Q: The target is a DNA-directed DNA polymerase from Candidatus Thermokryptus mobilis, possibly just one domain: MILTMLTRYFTMLWKLYELKKVESDPKKLANSLQISQYHIKEYLYHLSKFKEAEIKNAFKYLIEADELIKTSPVDEKVVLSQMIYKIIAGGV

The starting design is an 87-residue minibinder: NKKTKKEQIKELKKLLKSFKKDIKNIEKVIKEHEGGSISKEEADEKLFFIFINLILIRLDINKIKLGDEPEAQKVYKEYEELLKKLQ

How does it sit?

A: Every structure and binding outcome here is computed, not measured. The binder's second helix supplies most of the interface. Its F48, F51 and I52 cover a hydrophobic patch formed by target I2, M5, L6, Y9 and I84, while its I55 nestles among target F10, F50, I87 and I88. Binder D60 forms a salt bridge with target K49, and binder K63 hydrogen bonds to that lysine's backbone. At the binder's tail, L83, L86 and Q87 lie along the target helix bearing Y85 and I88.

Q: Tell me if swapping binder F to A at position 48 and L to I at 86 compromises binding.

A: Yes, predicted binding is severely compromised, and the mutant finds no reliable pose. Alanine lacks the ring that covers target M5, L6 and Y9, and isoleucine reshapes a side chain resting on target I88. Either could be responsible.

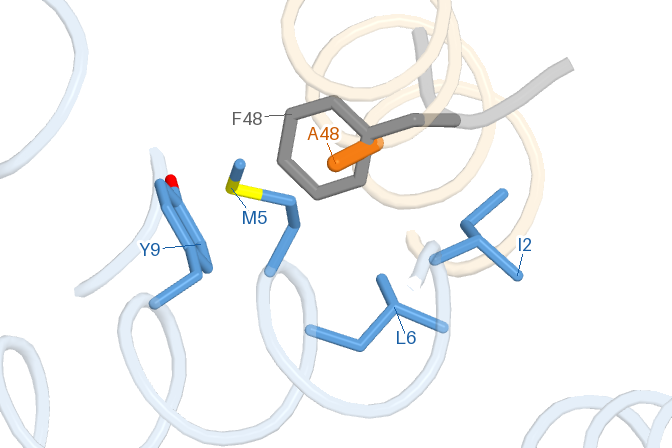
F to A at binder position 48 near target I2, M5, L6 and Y9, with the old side chain gray, the new one orange and target residues blue. Only one of the repeated predictions is pictured each time, with dashes for its possible hydrogen bonds; the text follows the consensus of the predictions, so the two can differ.

Q: Say whether L to M at position 56 with D to E at 60 raises binding.

A: It doesn't; predicted binding falls sharply. Methionine keeps target H46 and K49 and adds F50, and glutamate keeps the salt bridge. But binder K63 loses its backbone hydrogen bond and sits near target K49's like charge, so the longer side chains may upset this polar arrangement.

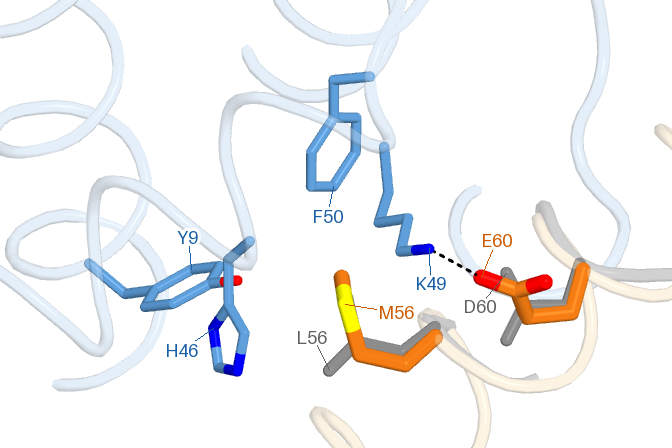
The swaps at 56 (L to M) and 60 (D to E), with target Y9, H46, K49 and F50.

Q: Characterize the binding outcome of I to K at position 30 with I to V at 52.

A: Improved predicted binding, making this the running best. Position 30, in the first helix, has no steady target contact either way. Valine packs against target Y9 as isoleucine does, with one carbon fewer. It may fit more comfortably, but the contacts don't explain the gain.

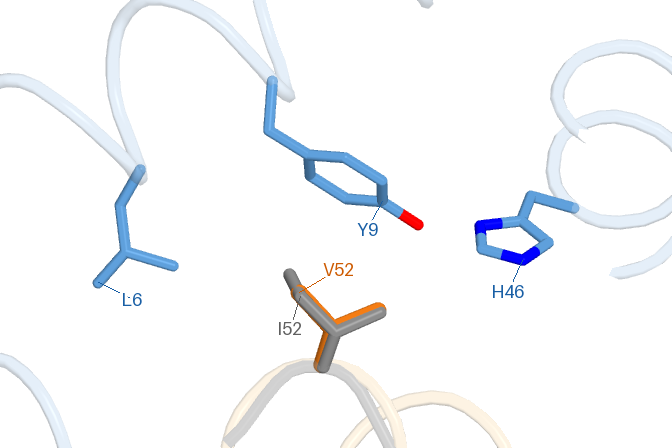
I to V at position 52, beside target L6, Y9 and H46.

Q: What is the net effect when the running best takes S to K at position 37 and Q to L at 87?

A: A large net loss in predicted binding. Binder S37 is a loop residue with no steady target contact, whereas Q87 rests on target Y85. The mutant has no dependable pose to show which swap matters.

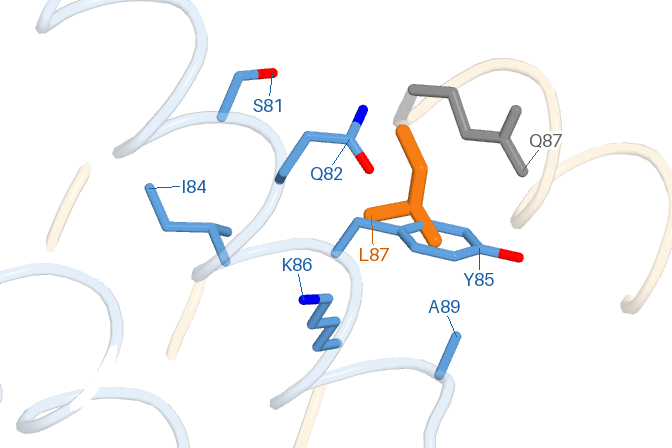
Q to L at position 87, overlaid on the earlier pose near target S81, Q82 and Y85.

Q: Does H to A at position 33, again with Q to L at 87, improve binding?

A: No, predicted binding is much worse, again without a trustworthy pose. Binder H33, in the first helix, makes no lasting target contact. Leucine in place of the glutamine on target Y85 is common to both mutants, but neither isolates it.

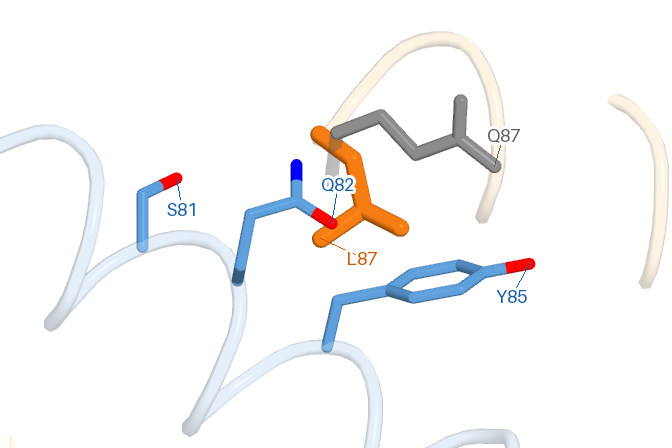
Q to L at position 87, placed on the earlier pose with target S81, Q82 and Y85.

Q: Are D to G at position 22 and F to P at 49 tolerated without loss of affinity?

A: Yes, and predicted affinity even improves, so this becomes the running best. Neither position steadily touches the target. Binder E41 now reaches target M1 and binder F48 adds target I2, which binder D44 releases. Binder R58 trades a backbone hydrogen bond with target A89 for one with I87. Glycine and proline usually destabilize helices, so they may act indirectly, by adjusting how the first and second helices sit.

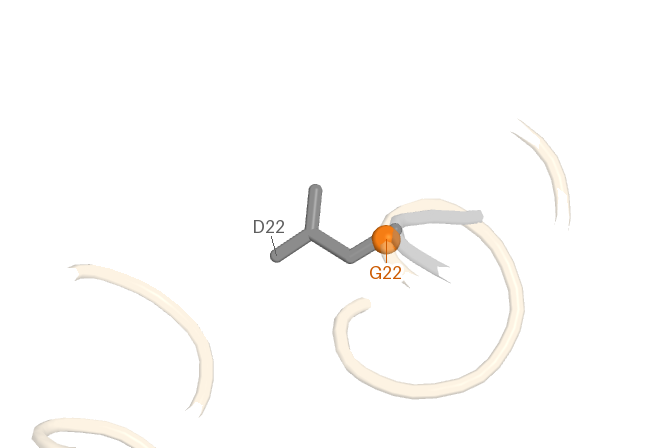
D to G at position 22, with no target residue close enough to draw.

Q: Tell me if I to M at position 55 with Q to Y at 87 compromises binding.

A: Yes, heavily, in the prediction. Methionine gains target Y9 and I88 but loses F50. Tyrosine stays on target Y85 and hydrogen bonds to Q82. Meanwhile binder R58 leaves target I87 and I88 for A89. The hydrophobic pocket may prefer compact isoleucine to flexible methionine, though the tyrosine could also be responsible.

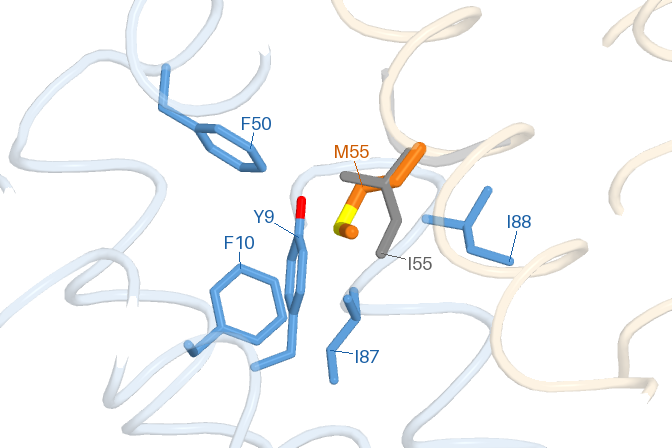
I to M at position 55, among target Y9, F10, F50, I87 and I88.

Q: Say whether E to K at position 81 with K to M at 84 raises binding.

A: It doesn't; predicted binding is about flat, and the running best stands. Both third-helix positions start without steady target contact, and the methionine only grazes target Y85. Binder R58 again switches its hydrogen bonding to target A89, so that switch alone seems to cost little.

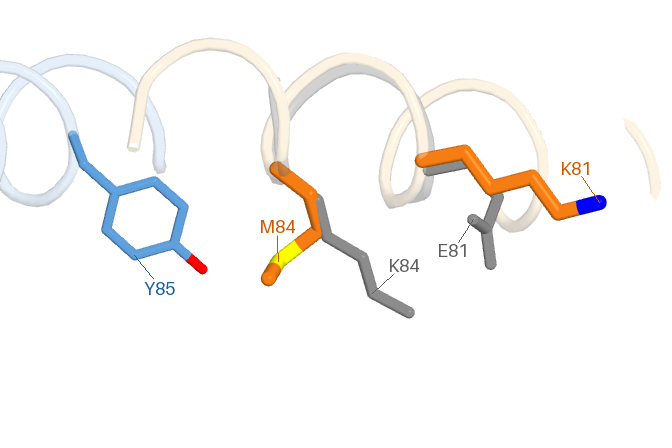
The swaps at 84 (K to M) and 81 (E to K), with target Y85.

Q: Characterize the binding outcome of F to M at position 48 with R to L at 58.

A: Impaired predicted binding. Methionine keeps target I2, M5 and L6 but loses Y9. Leucine still touches target I88 but cannot make arginine's hydrogen bonds to the backbone of target I87 and I88. The pose shifts, and binder F19, E41 and D44 lose earlier contacts. Both ring and arginine plausibly hold the helix in register.

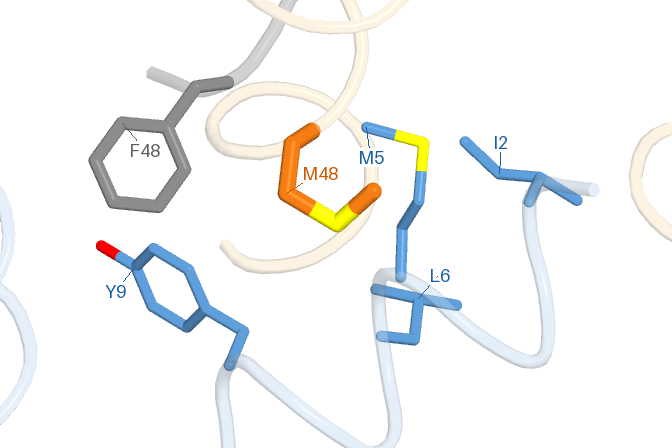
F to M at position 48, with the old binder overlaid on the new pose near target I2, M5, L6 and Y9.

Q: What is the net effect of D to M at position 44 with R to I at 58?

A: A large predicted loss, with no well-defined pose. Binder D44 lies against target M1, and R58 bonds to backbone where the target's last helix ends. Exposed carbonyls and a helix end generally suit a positive hydrogen-bond donor, which may make isoleucine a poor substitute.

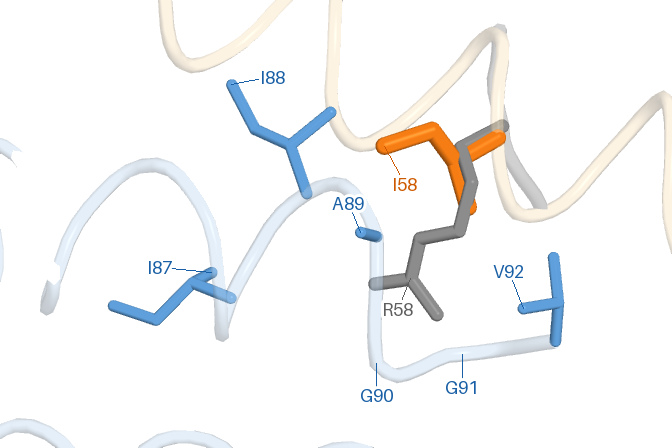
R to I at position 58, overlaid on the earlier pose beside target I87 through V92.

Q: Does D to W at position 44 with F to M at 48 improve binding?

A: No, it is predicted to be far worse, and no convincing pose emerges. Tryptophan may crowd target M1, while methionine removes the ring spanning target I2 to Y9. The earlier methionine 48 mutant still docks, which casts some suspicion on the tryptophan.

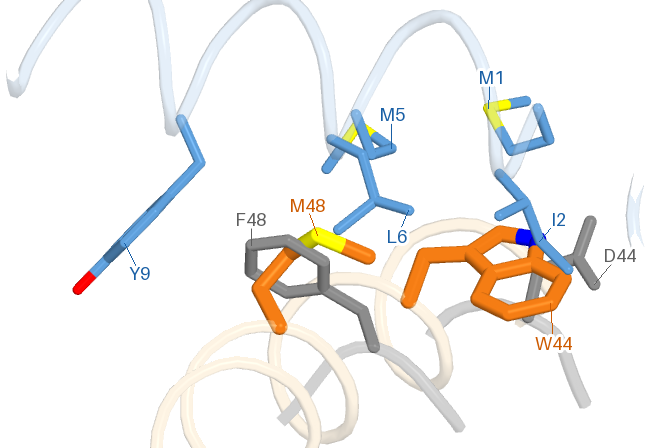
The swaps at 48 (F to M) and 44 (D to W), with target M1, I2, M5, L6 and Y9.

Q: Are L to W at position 86 and Q to E at 87 tolerated without loss of affinity?

A: No, much predicted affinity is lost. Tryptophan keeps target Y85 and I88 and adds I84, but glutamate leaves Y85 and merely brushes target S81. The bulk may displace the tail, or the charge may suit the aromatic surface poorly.

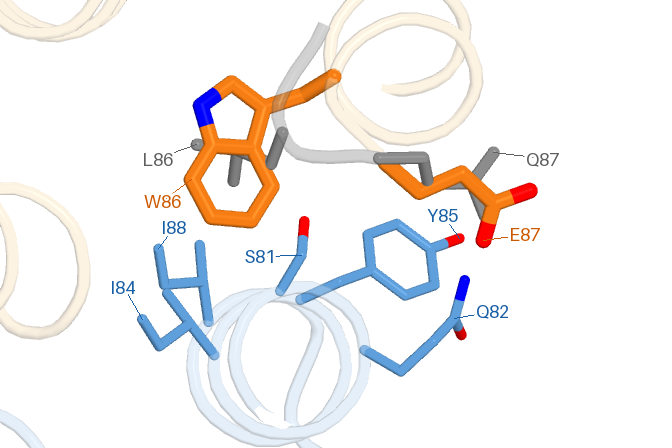
The swaps at 86 (L to W) and 87 (Q to E), with target S81, Q82, I84, Y85 and I88.

Q: Tell me if Y to L at position 79 with Q to L at 87 compromises binding.

A: It doesn't; predicted binding strengthens, and this is the new running best. Position 79, in the third helix, has no steady target contact before or after. Leucine 87 keeps target Y85 and adds Q82, binder L83 gains target Y85 and I88, and binder R58 moves its hydrogen bonding to target A89. The tail seems to seat better. Since leucine 87 also appears in two heavy losses, any benefit probably depends on the accompanying swaps.

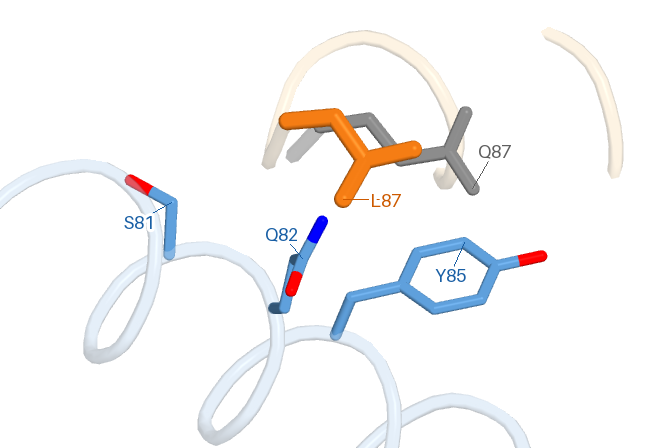
Q to L at position 87, beside target S81, Q82 and Y85.

Q: Say whether F to W at position 48 with L to N at 56 raises binding.

A: It doesn't; it lowers predicted binding. Tryptophan keeps target M5 and Y9 but loses I2 and L6, suggesting that the bigger ring fits less deeply. Asparagine stays against target H46 and K49 and hydrogen bonds to Y9, but offers less hydrophobic surface. Binder L59 also loses target E54.

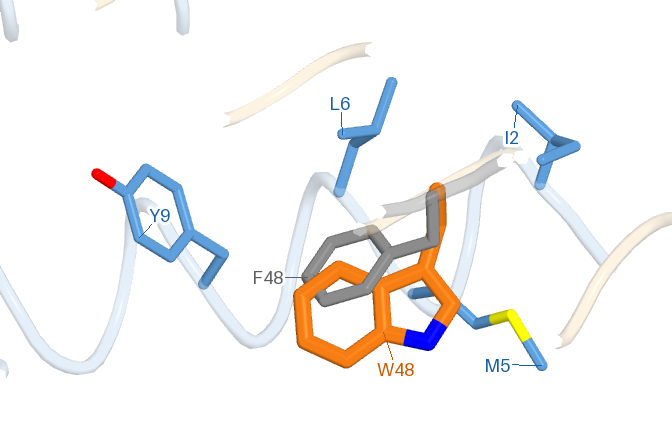
F to W at position 48, near target I2, M5, L6 and Y9.

Q: Characterize the binding outcome of E to I at position 45 with F to S at 48.

A: Greatly impaired predicted binding, with no settled pose. Binder E45 only skims target M1 and M5, so the likelier cause is small, polar serine leaving the hydrophobic patch from target I2 to Y9 uncovered.

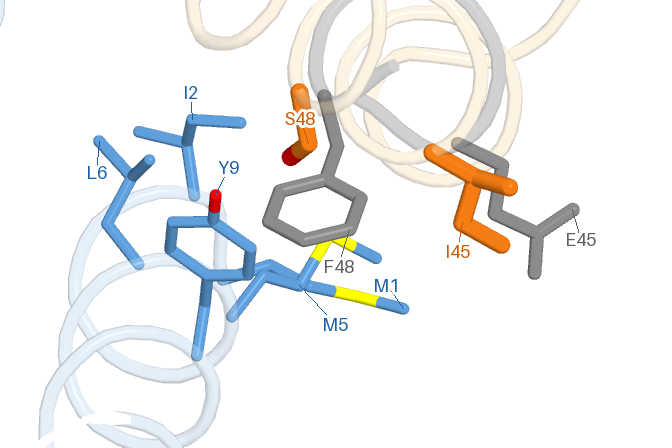
The swaps at 48 (F to S) and 45 (E to I), overlaid on the earlier pose with target M1, I2, M5, L6 and Y9.

Q: What is the net effect of V to M at position 52 with L to K at 56?

A: A large net loss in predicted binding, and the pose becomes uncertain. Methionine may be too long for valine's place against target Y9. Lysine puts a positive charge where leucine touches target H46 and K49, inviting repulsion.

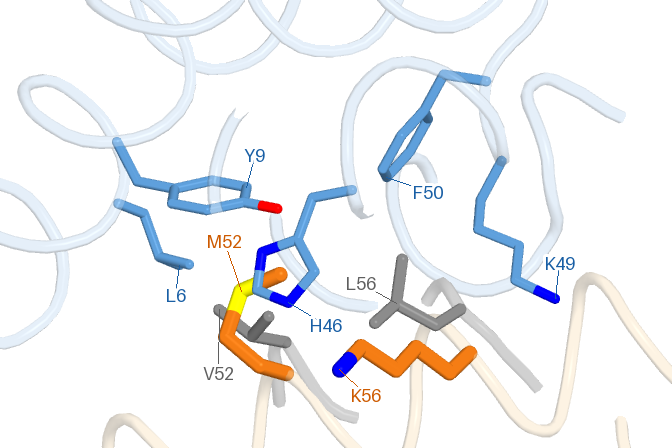
The swaps at 56 (L to K) and 52 (V to M), with target L6, Y9, H46, K49 and F50.

Q: Does F to Y at position 51 with L to M at 87 improve binding?

A: No, the prediction is roughly neutral, so the running best stays. Tyrosine preserves the ring's packing on target I2 and I84, and methionine keeps target Y85 while releasing Q82. Both swaps retain much of the original chemistry.

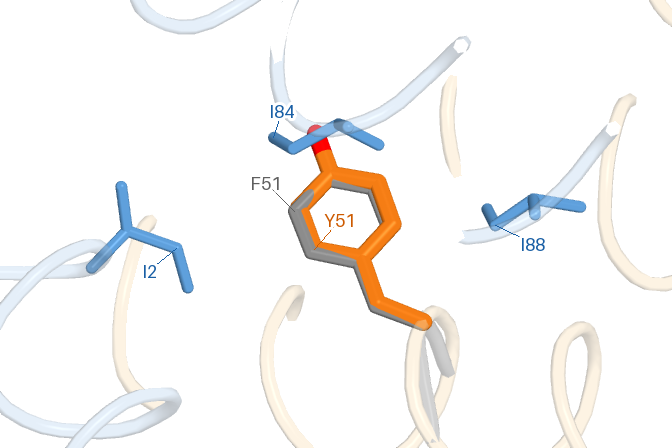
F to Y at position 51, beside target I2, I84 and I88.

Q: Are V to E at position 52 and L to F at 86 tolerated without loss of affinity?

A: No, predicted affinity drops steeply. Glutamate keeps target Y9 and adds H46, but brings charge into a largely hydrophobic area. Phenylalanine retains target I88 and loses Y85, and binder L59 loses target E54. Either the charge or the ring's shape could explain it.

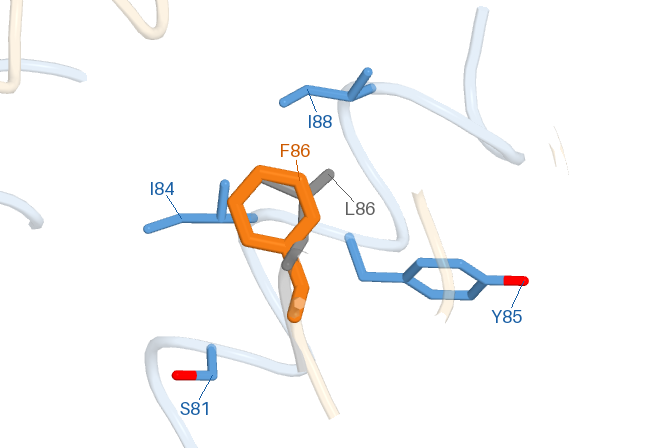
L to F at position 86, near target S81, I84, Y85 and I88.

Q: Tell me if F to W at position 48 with V to S at 52 compromises binding.

A: Yes, predicted binding is badly compromised, and no credible pose remains. Both original side chains pack against target Y9. Enlarging one while making the other small and polar probably disrupts that shared surface.

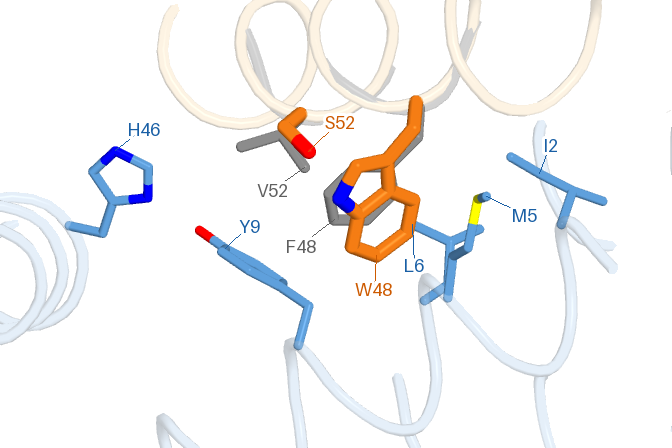
The swaps at 48 (F to W) and 52 (V to S), overlaid on the earlier pose with target I2, M5, L6, Y9 and H46.

Q: Which design is best overall?

A: The one carrying I to K at position 30, I to V at 52, D to G at 22, F to P at 49, Y to L at 79 and Q to L at 87. Its predicted binding is far better than the start's, and its modelled interface is confident.

Its sequence is: NKKTKKEQIKELKKLLKSFKKGIKNIEKVKKEHEGGSISKEEADEKLFPIFVNLILIRLDINKIKLGDEPEAQKVYKELEELLKKLL

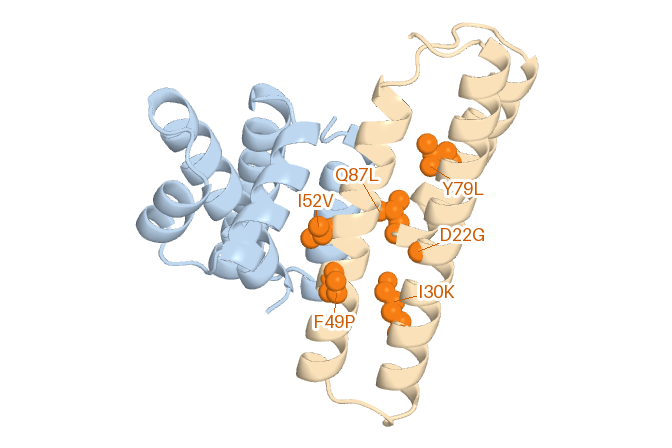
The whole final complex, with the target pale blue, the binder pale orange and side chains that differ from the start as orange spheres.

Q: What does this target want from a binder?

A: The predictions favor a closely fitted hydrophobic face on the second helix. That means phenylalanine at 48 over target I2, M5, L6 and Y9, phenylalanine or tyrosine at 51, a small branched residue at 52, isoleucine at 55 against target F10, F50 and I87, and leucines at 56 and 59 near target K49.

Around that face they favor R58 bonding to the target's backbone, and D60 with K63 holding target K49. At the tail they favor leucines at 83 and 86 on target Y85 and I88, with leucine or methionine at 87 in the final background. Positions off the interface may also help by adjusting the fit.

They disfavor replacing F48, charge or extra length at 52 and 56, hydrophobic substitutes at 44 and 58, and aromatic bulk at 86. Because all swaps come in pairs, these preferences are inferences, and added contacts alone do not signal better predicted binding.